# Fitting a minibinder to RecQ-mediated genome instability protein 2

The surface covered by this 69-residue minibinder was built mostly from helices, with loops and a little strand alongside. It presented a patch of leucines and tyrosines among charged and polar side chains, and it belonged to RecQ-mediated genome instability protein 2 from Prunus. Every structure and outcome described here came from a computer model, and nothing was measured at the bench.

The target, possibly one domain of the full protein: MDYNLAALKLLCVQLKDAQETSSENAMELHNIIFQRAWLQGILVHVSADGECLYLDDGTGVIELSLRPEFRGRPWNIGMYVMVVGRYMVRTDEPPMIQVHKMVDLSASPDREAMWYLEVLEAYKIFYRPLMEGPV

The starting binder: EIYFMDFFTVEELEIMKAKAPPELAPILDEMIELKRAFDRGEAGPNVEEQDDRFIELFLARGEGLAAAQ

The two are predicted to dock like this:
Amino acid sequence: MDYNLAALKLLCVQLKDAQETSSENAMELHNIIFQRAWLQGILVHVSADGECLYLDDGTGVIELSLRPEFRGRPWNIGMYVMVVGRYMVRTDEPPMIQVHKMVDLSASPDREAMWYLEVLEAYKIFYRPLMEGPV
Amino acid sequence: EIYFMDFFTVEELEIMKAKAPPELAPILDEMIELKRAFDRGEAGPNVEEQDDRFIELFLARGEGLAAAQ
């Protein structure tokens, strides 16, 4: 179930440490195998054709690649969004997210502070034990 | 062992500080001090407590960013 592995809730600063595995469909972050990342942040760049966006979550910036079906509504600088997508390492270019799901959360109260809590909860409860491995 | 502080460099924290509202600078300054001590190996047996403090500060920063908007 490679494409259906649960997405990891991560910050950009964590995601930058991910490395390609021998399987081209999977990435590794400190002993955790994953294909998709779940990120939330503010849009700080939108290309003229709407294909390329940049998301800033307060710890870093990552490029988002949008398929045409997501470009049917406007995405503007300043919107707070949730994205889930495949994390892609590229030759001679920064990594990016190939978007599978994108939601405008701009109207949600406390969205940024709540996201950080969710990320830390996932890290402490689920990811850190796996990163340290069994005793 | 992997700690939350392992995900950051001092340089990245300085960039975060420069981009944040100035009223959050004291939070980032303490985070930077914790990270510098962590990198020097000065935490010793207290490393988990210092990482928990770093996490607390990171979350407080998140609340401050939301309030500034």

Each step applied one or more replacements to the running best and compared the variant with it. Target residues are always labelled as such, and all others belong to the binder.

## The leucine patch and its neighbouring loop

The first step combined F4Y, I55V and F58D. F4, in the binder's opening loop, had rested against target L11, L120 and Y123, with a backbone hydrogen bond to that tyrosine. On helix 3, I55 had touched target L120, while F58 had met target L11, T59, Y116 and L120.

The variant was predicted to bind far worse. The model could not place it reliably. Putting a charged aspartate among leucines was a plausible cause, but the three replacements could not be judged separately.

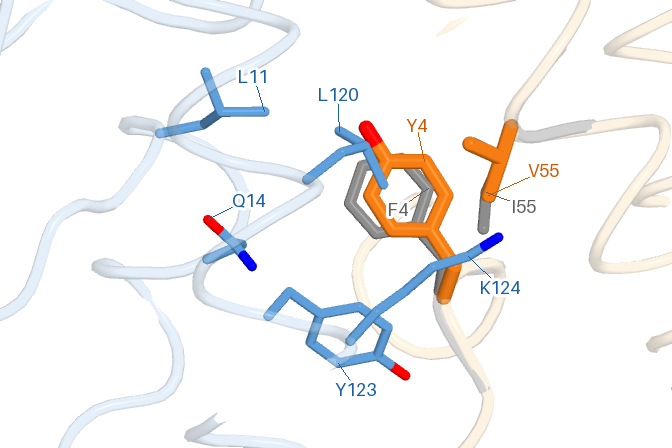
F4Y and I55V on the earlier pose, with old side chains in gray, new ones in orange, and target L11, Q14, L120, Y123 and K124 in blue. Each close-up shows one of several predicted models, with close polar atoms joined by dashes; the text counts only contacts that most of the models share.

Next, K19Y replaced a helix 1 lysine that had formed a salt bridge with target D56. Predicted affinity was much lower, and no dependable binding arrangement emerged. Tyrosine cannot offer aspartate a positive partner, so the missing charge may have mattered, as may the bulk of the ring.

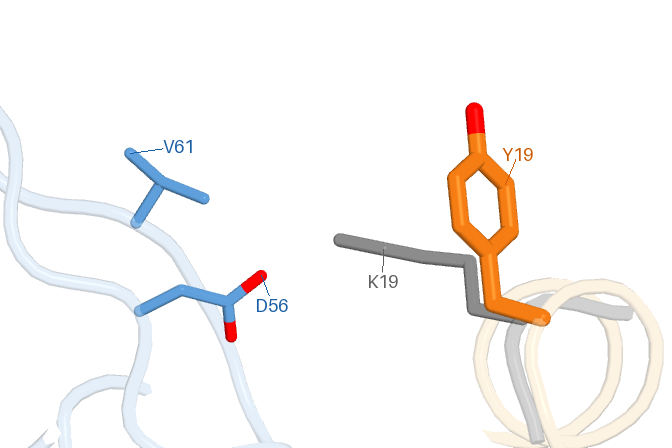
K19Y on the earlier pose, beside target D56 and V61.

M16Q changed another helix 1 residue, a methionine that had leaned on T59 in a target loop. By the model, this variant was far less likely to bind, and its position was uncertain. Glutamine has roughly methionine's reach but ends in a polar amide, suggesting that length alone was insufficient.

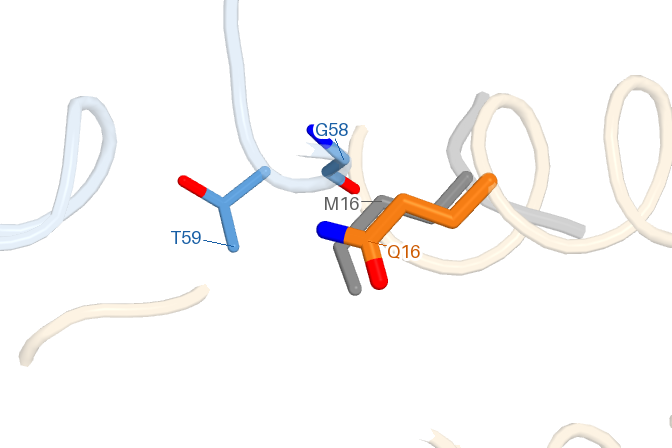
M16Q near target G58 and T59.

M16A trimmed the same side chain, the partner of target T59, to a methyl group. It was predicted to be very harmful. The alanine kept no consistent contact with the target. Together, the two replacements suggested that this position needed both reach and nonpolar character.

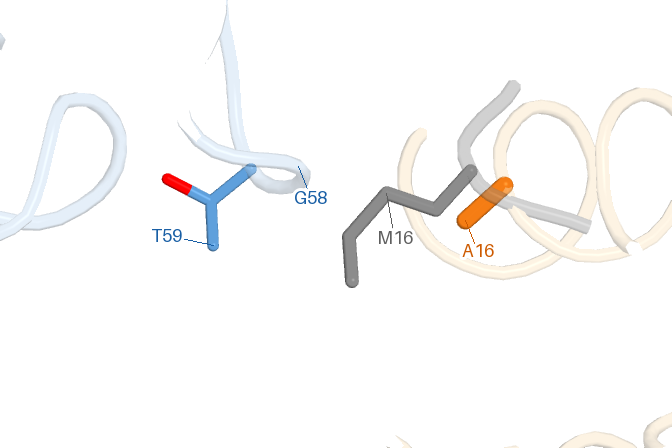
M16A near target G58 and T59.

## The far end of helix 3

The following step introduced L59A, R61V and G62W. L59 had nestled against target Y116, L117 and L120, R61 had hydrogen-bonded to the backbone of target G58, and G62 had just grazed target A113 and Y116.

Predicted binding fell sharply, and the model found no convincing placement. A smaller hydrophobic side chain, a lost hydrogen bond donor or a large ring in tight quarters could each have contributed.

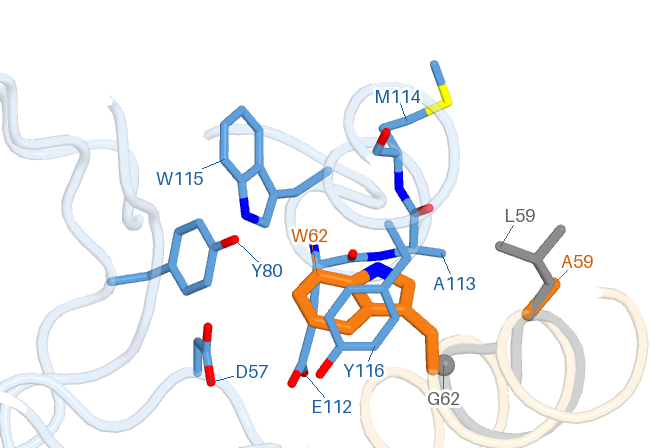
G62W and L59A on the earlier pose, with target residues including E112, A113 and Y116.

## The charged rim

K19E, E48Q and D52N were then tried together. K19 had paired with target D56, while on helix 3, E48 had brushed target R128 and D52 had made a salt bridge with target K124.

This design was predicted to bind much worse, and its contacts could not be read with confidence. It removed the charge pairing behind both salt bridges and may have set two acids against each other, though no single replacement could be blamed.

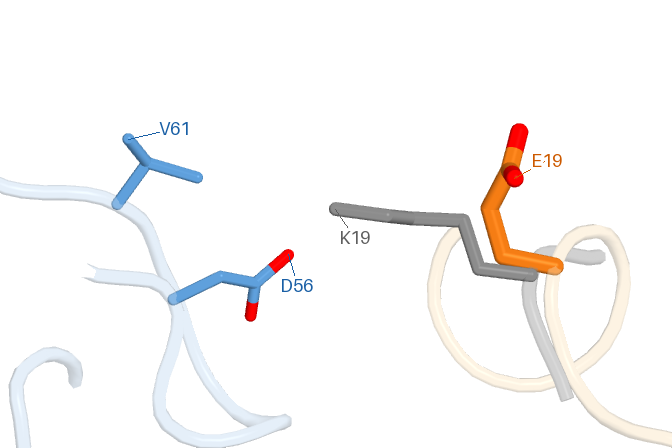
K19E on the earlier pose, beside target D56 and V61.

Next came E1P, I27L and E49R. E1, at the tip of the opening loop, had sat near the like charge of target E132. Neither I27 on helix 2 nor E49 on helix 3 had made lasting contact with the target.

The combination was predicted to bind better and became the running best, so all three replacements were carried forward. P1 now lay against target E132, while L27 and R49 still had no regular target partner. Relief of charge repulsion was a reasonable explanation, but E1P was never tested alone.

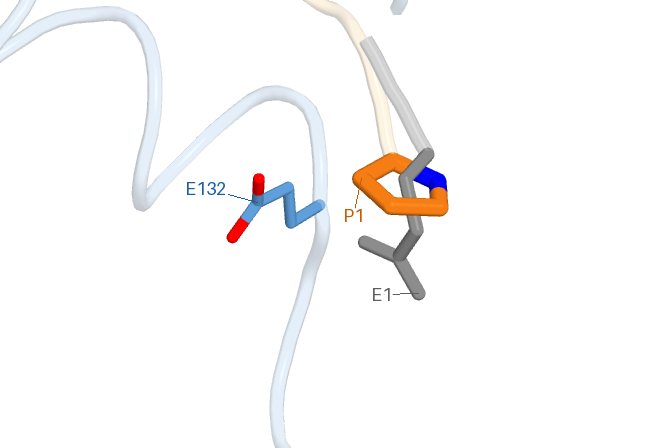
E1P beside target E132.

## The hydrophobic centre and its borders

The next step brought together F4Y, F8W and F58Q. F4 had touched target L11, L120 and Y123, and its loop neighbour F8 had covered target V13. F58 had shared those leucines and also reached target T59 and Y116.

Predicted affinity dropped steeply, with no trustworthy structure for the complex. Added polarity at positions 4 and 58, or added bulk at position 8, might have disrupted the fit.

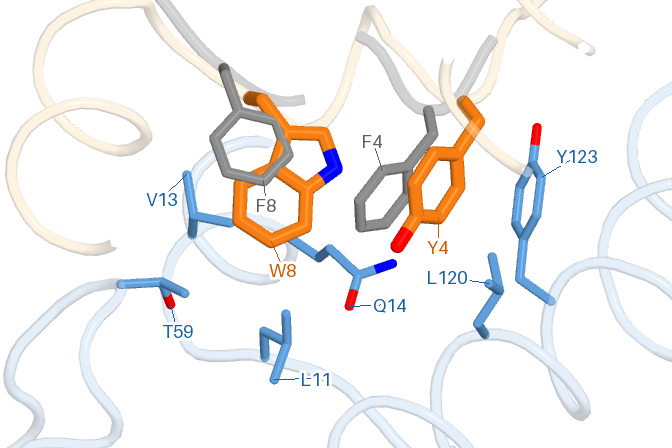
F4Y and F8W among target L11, V13, Q14, T59, L120 and Y123.

G62A added a methyl group where helix 3 had only skimmed target A113 and Y116. By the model, the variant was much less likely to bind. The alanine actually made fuller contact with both residues, so the contacts did not explain the result. One possibility, consistent with the earlier tryptophan variant, was that any side chain here hindered the helix's close approach.

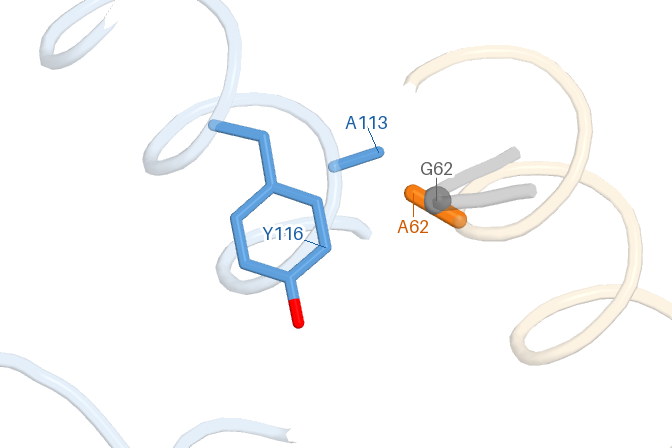
G62A facing target A113 and Y116.

F4M put a flexible chain in place of the ring that had sat against target L11, L120 and Y123. The replacement was predicted to be very harmful, leaving the binder without a well-defined position. Methionine is hydrophobic too, so the flat, rigid shape of phenylalanine probably mattered.

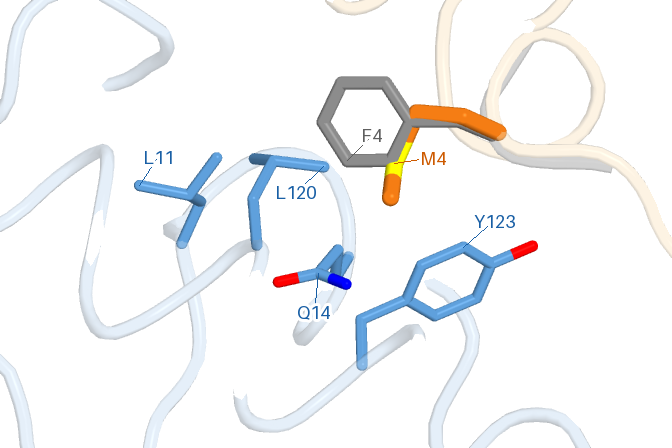
F4M on the earlier pose, with target L11, Q14, L120 and Y123.

I55Y enlarged the helix 3 residue that had rested on target L120. The variant was predicted to bind far worse. Y55 touched target L120, Y123 and K124, but F4 and F58 both lost their hold on target L120. The tyrosine appeared to gain its contacts by crowding out its neighbours, a reminder to look beyond the replaced residue.

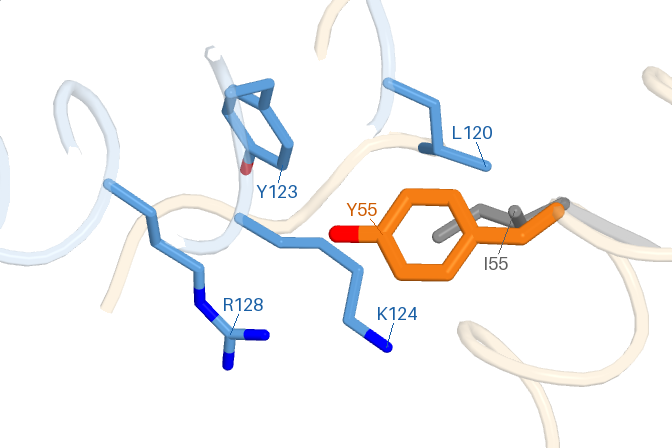
I55Y with target L120, Y123, K124 and R128.

F58Y added a hydroxyl to the ring surrounded by target L11, T59, Y116 and L120. Predicted affinity was far lower, and the model could not settle on a bound arrangement. A buried hydroxyl needs both room and a hydrogen bond partner, and this site may have offered neither.

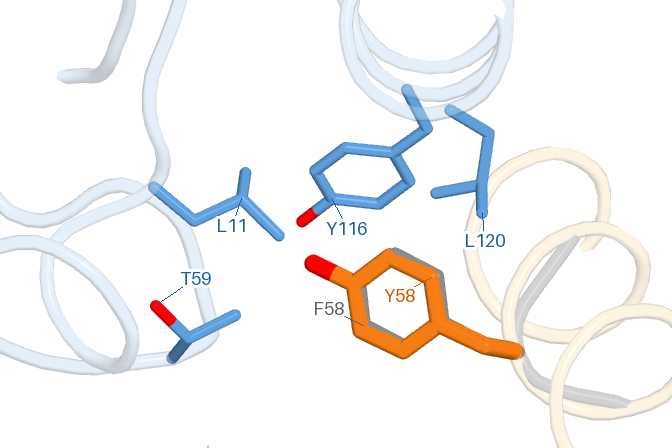
F58Y on the earlier pose, with target L11, T59, Y116 and L120.

F4I offered target L11, L120 and Y123 a branched aliphatic side chain instead of their phenylalanine partner. The model rated binding much less likely and gave no reliable placement. As with methionine, hydrophobicity without the ring seemed inadequate.

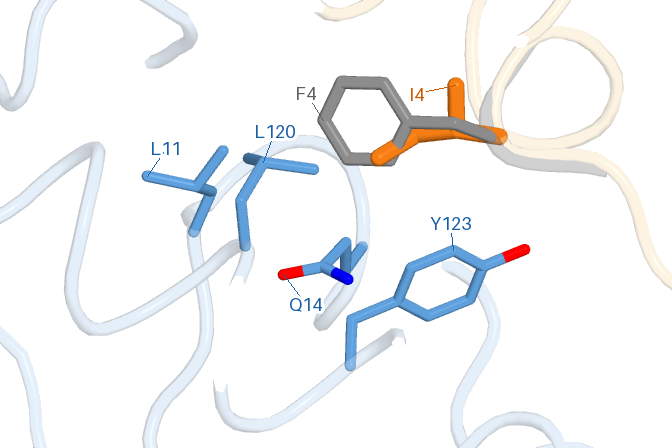
F4I on the earlier pose, with target L11, Q14, L120 and Y123.

## Helix 1 and the opening loop

E12D shortened a helix 1 glutamate that had lain along target K16 and formed a salt bridge with it. The replacement was predicted to be helpful and joined the running best.

D12 kept the salt bridge and now sat against target V13, although F7 lost its backbone hydrogen bond to target K16. Aspartate carries the same charge on a shorter, less flexible arm, which may have allowed a snugger fit with less motion to give up on binding.

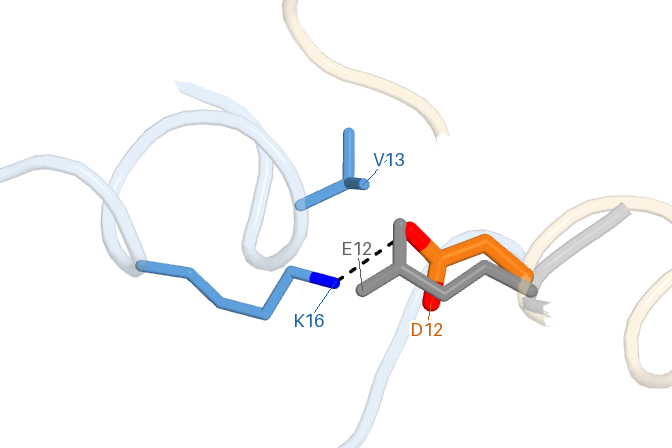
E12D beside target V13 and K16.

F4R placed a positive charge where the loop's phenylalanine had met target L11, L120 and Y123. This variant was predicted to bind much worse, and its interface was unresolved. Arginine is costly to strip of water and probably suited the leucines poorly, in keeping with the apparent preference for a nonpolar ring.

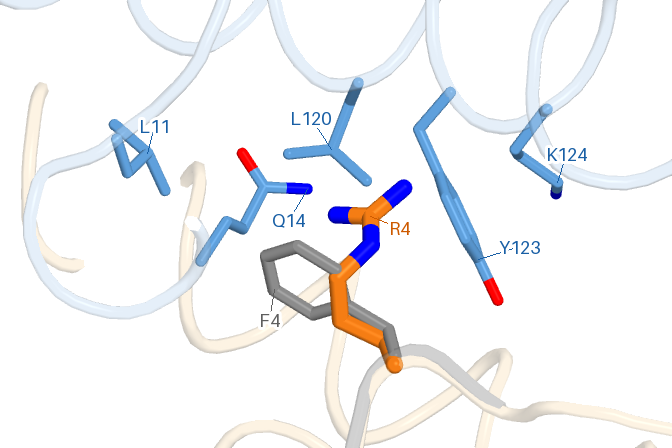
F4R on the earlier pose, with target L11, Q14, L120, Y123 and K124.

## The contact faces of helices 3 and 1

R61Y exchanged the helix 3 arginine that had hydrogen-bonded to the backbone of target G58. Predicted affinity was higher, and the variant became the running best.

Y61 preserved that hydrogen bond. Farther along the helix, A66 settled against target E112 and A113, while L65 let go of target E112. A stiffer, uncharged side chain may have satisfied the same backbone while seating the end of the helix more favourably.

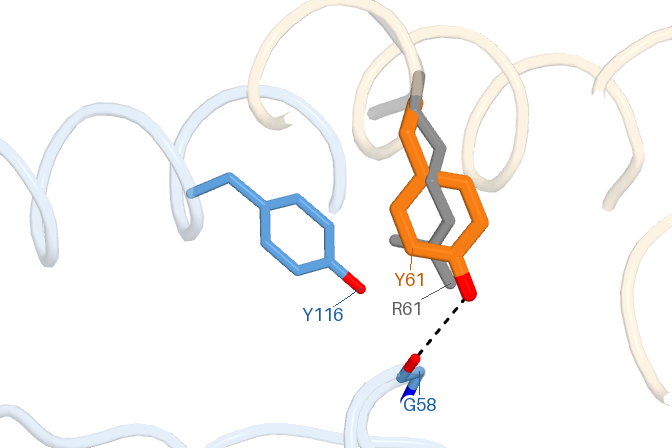
R61Y with target G58 and Y116.

D12N neutralised the aspartate that had touched target V13 and paired with target K16. The design was predicted to bind worse. N12 only grazed those residues, and A66 lost contact with target A113, though Y61 gained contact with target Y116. Since asparagine is almost the same size as aspartate, the lost charge was the likeliest cause.

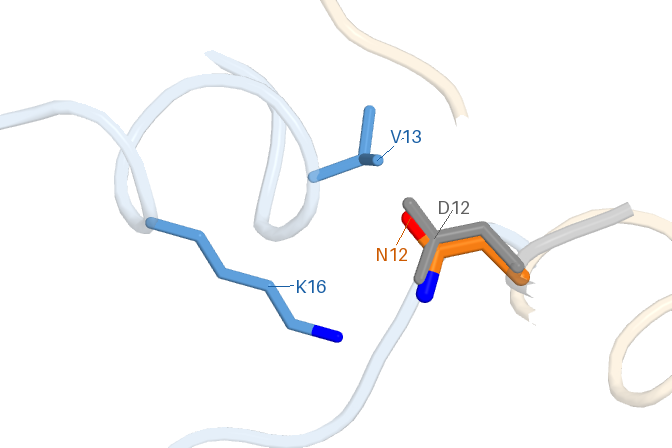
D12N beside target V13 and K16.

F58K substituted lysine for the ring held among target L11, T59, Y116 and L120. It was predicted to be very harmful, and no credible bound position was found. Like the aspartate, glutamine and tyrosine tried here, lysine brought a polar group to a site that apparently favoured plain hydrocarbon.

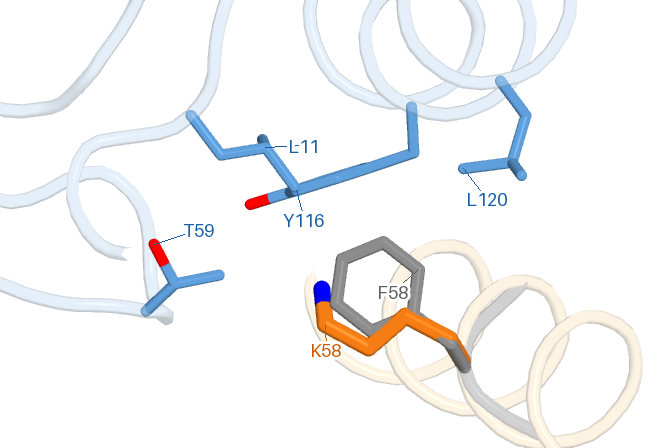
F58K on the earlier pose, with target L11, T59, Y116 and L120.

## The whole interface

The best design overall carried E1P, E12D, I27L, E49R and R61Y. It was predicted to bind far better than the starting binder, and the model was confident about its interface.

Its sequence: PIYFMDFFTVEDLEIMKAKAPPELAPLLDEMIELKRAFDRGEAGPNVERQDDRFIELFLAYGEGLAAAQ

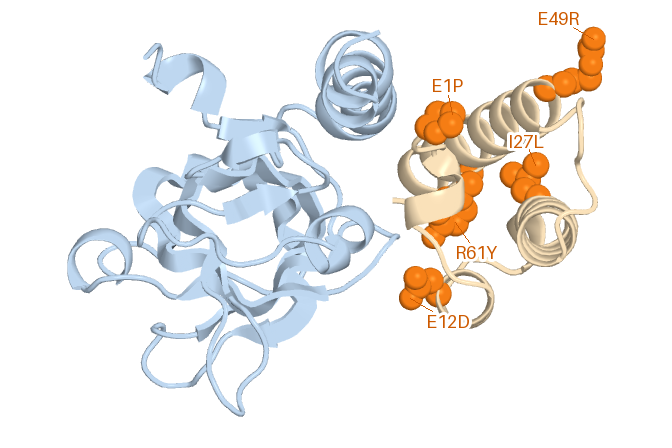
The final complex, with the target in pale blue, the binder in pale orange and side chains that differ from the start as orange spheres.

At the centre, the predictions favoured phenylalanine at positions 4 and 58, both against target L11 and L120. Even the mild replacements F4M and F58Y brought large predicted losses. Nearby, the preferred design kept a compact hydrophobic side chain at 55, a long nonpolar one at 16 and glycine at 62. I2, F7, F8 and L59 extended the nonpolar surface, though their individual contributions were never isolated.

Around the rim, the predictions favoured a short acid at 12 for target K16, lysine at 19 for target D56, and tyrosine at 61 to bond with the backbone of target G58. Removing the acid near target E132 was favoured only as part of a combination. E48 ended up paired with target R128, while the starting salt bridge from D52 to target K124 was no longer seen.

By the model, the things to avoid were polar groups or lost rings at the leucine patch, extra bulk at 55 or 62, a short or polar residue at 16, and loss of the complementary charges at 12 and 19.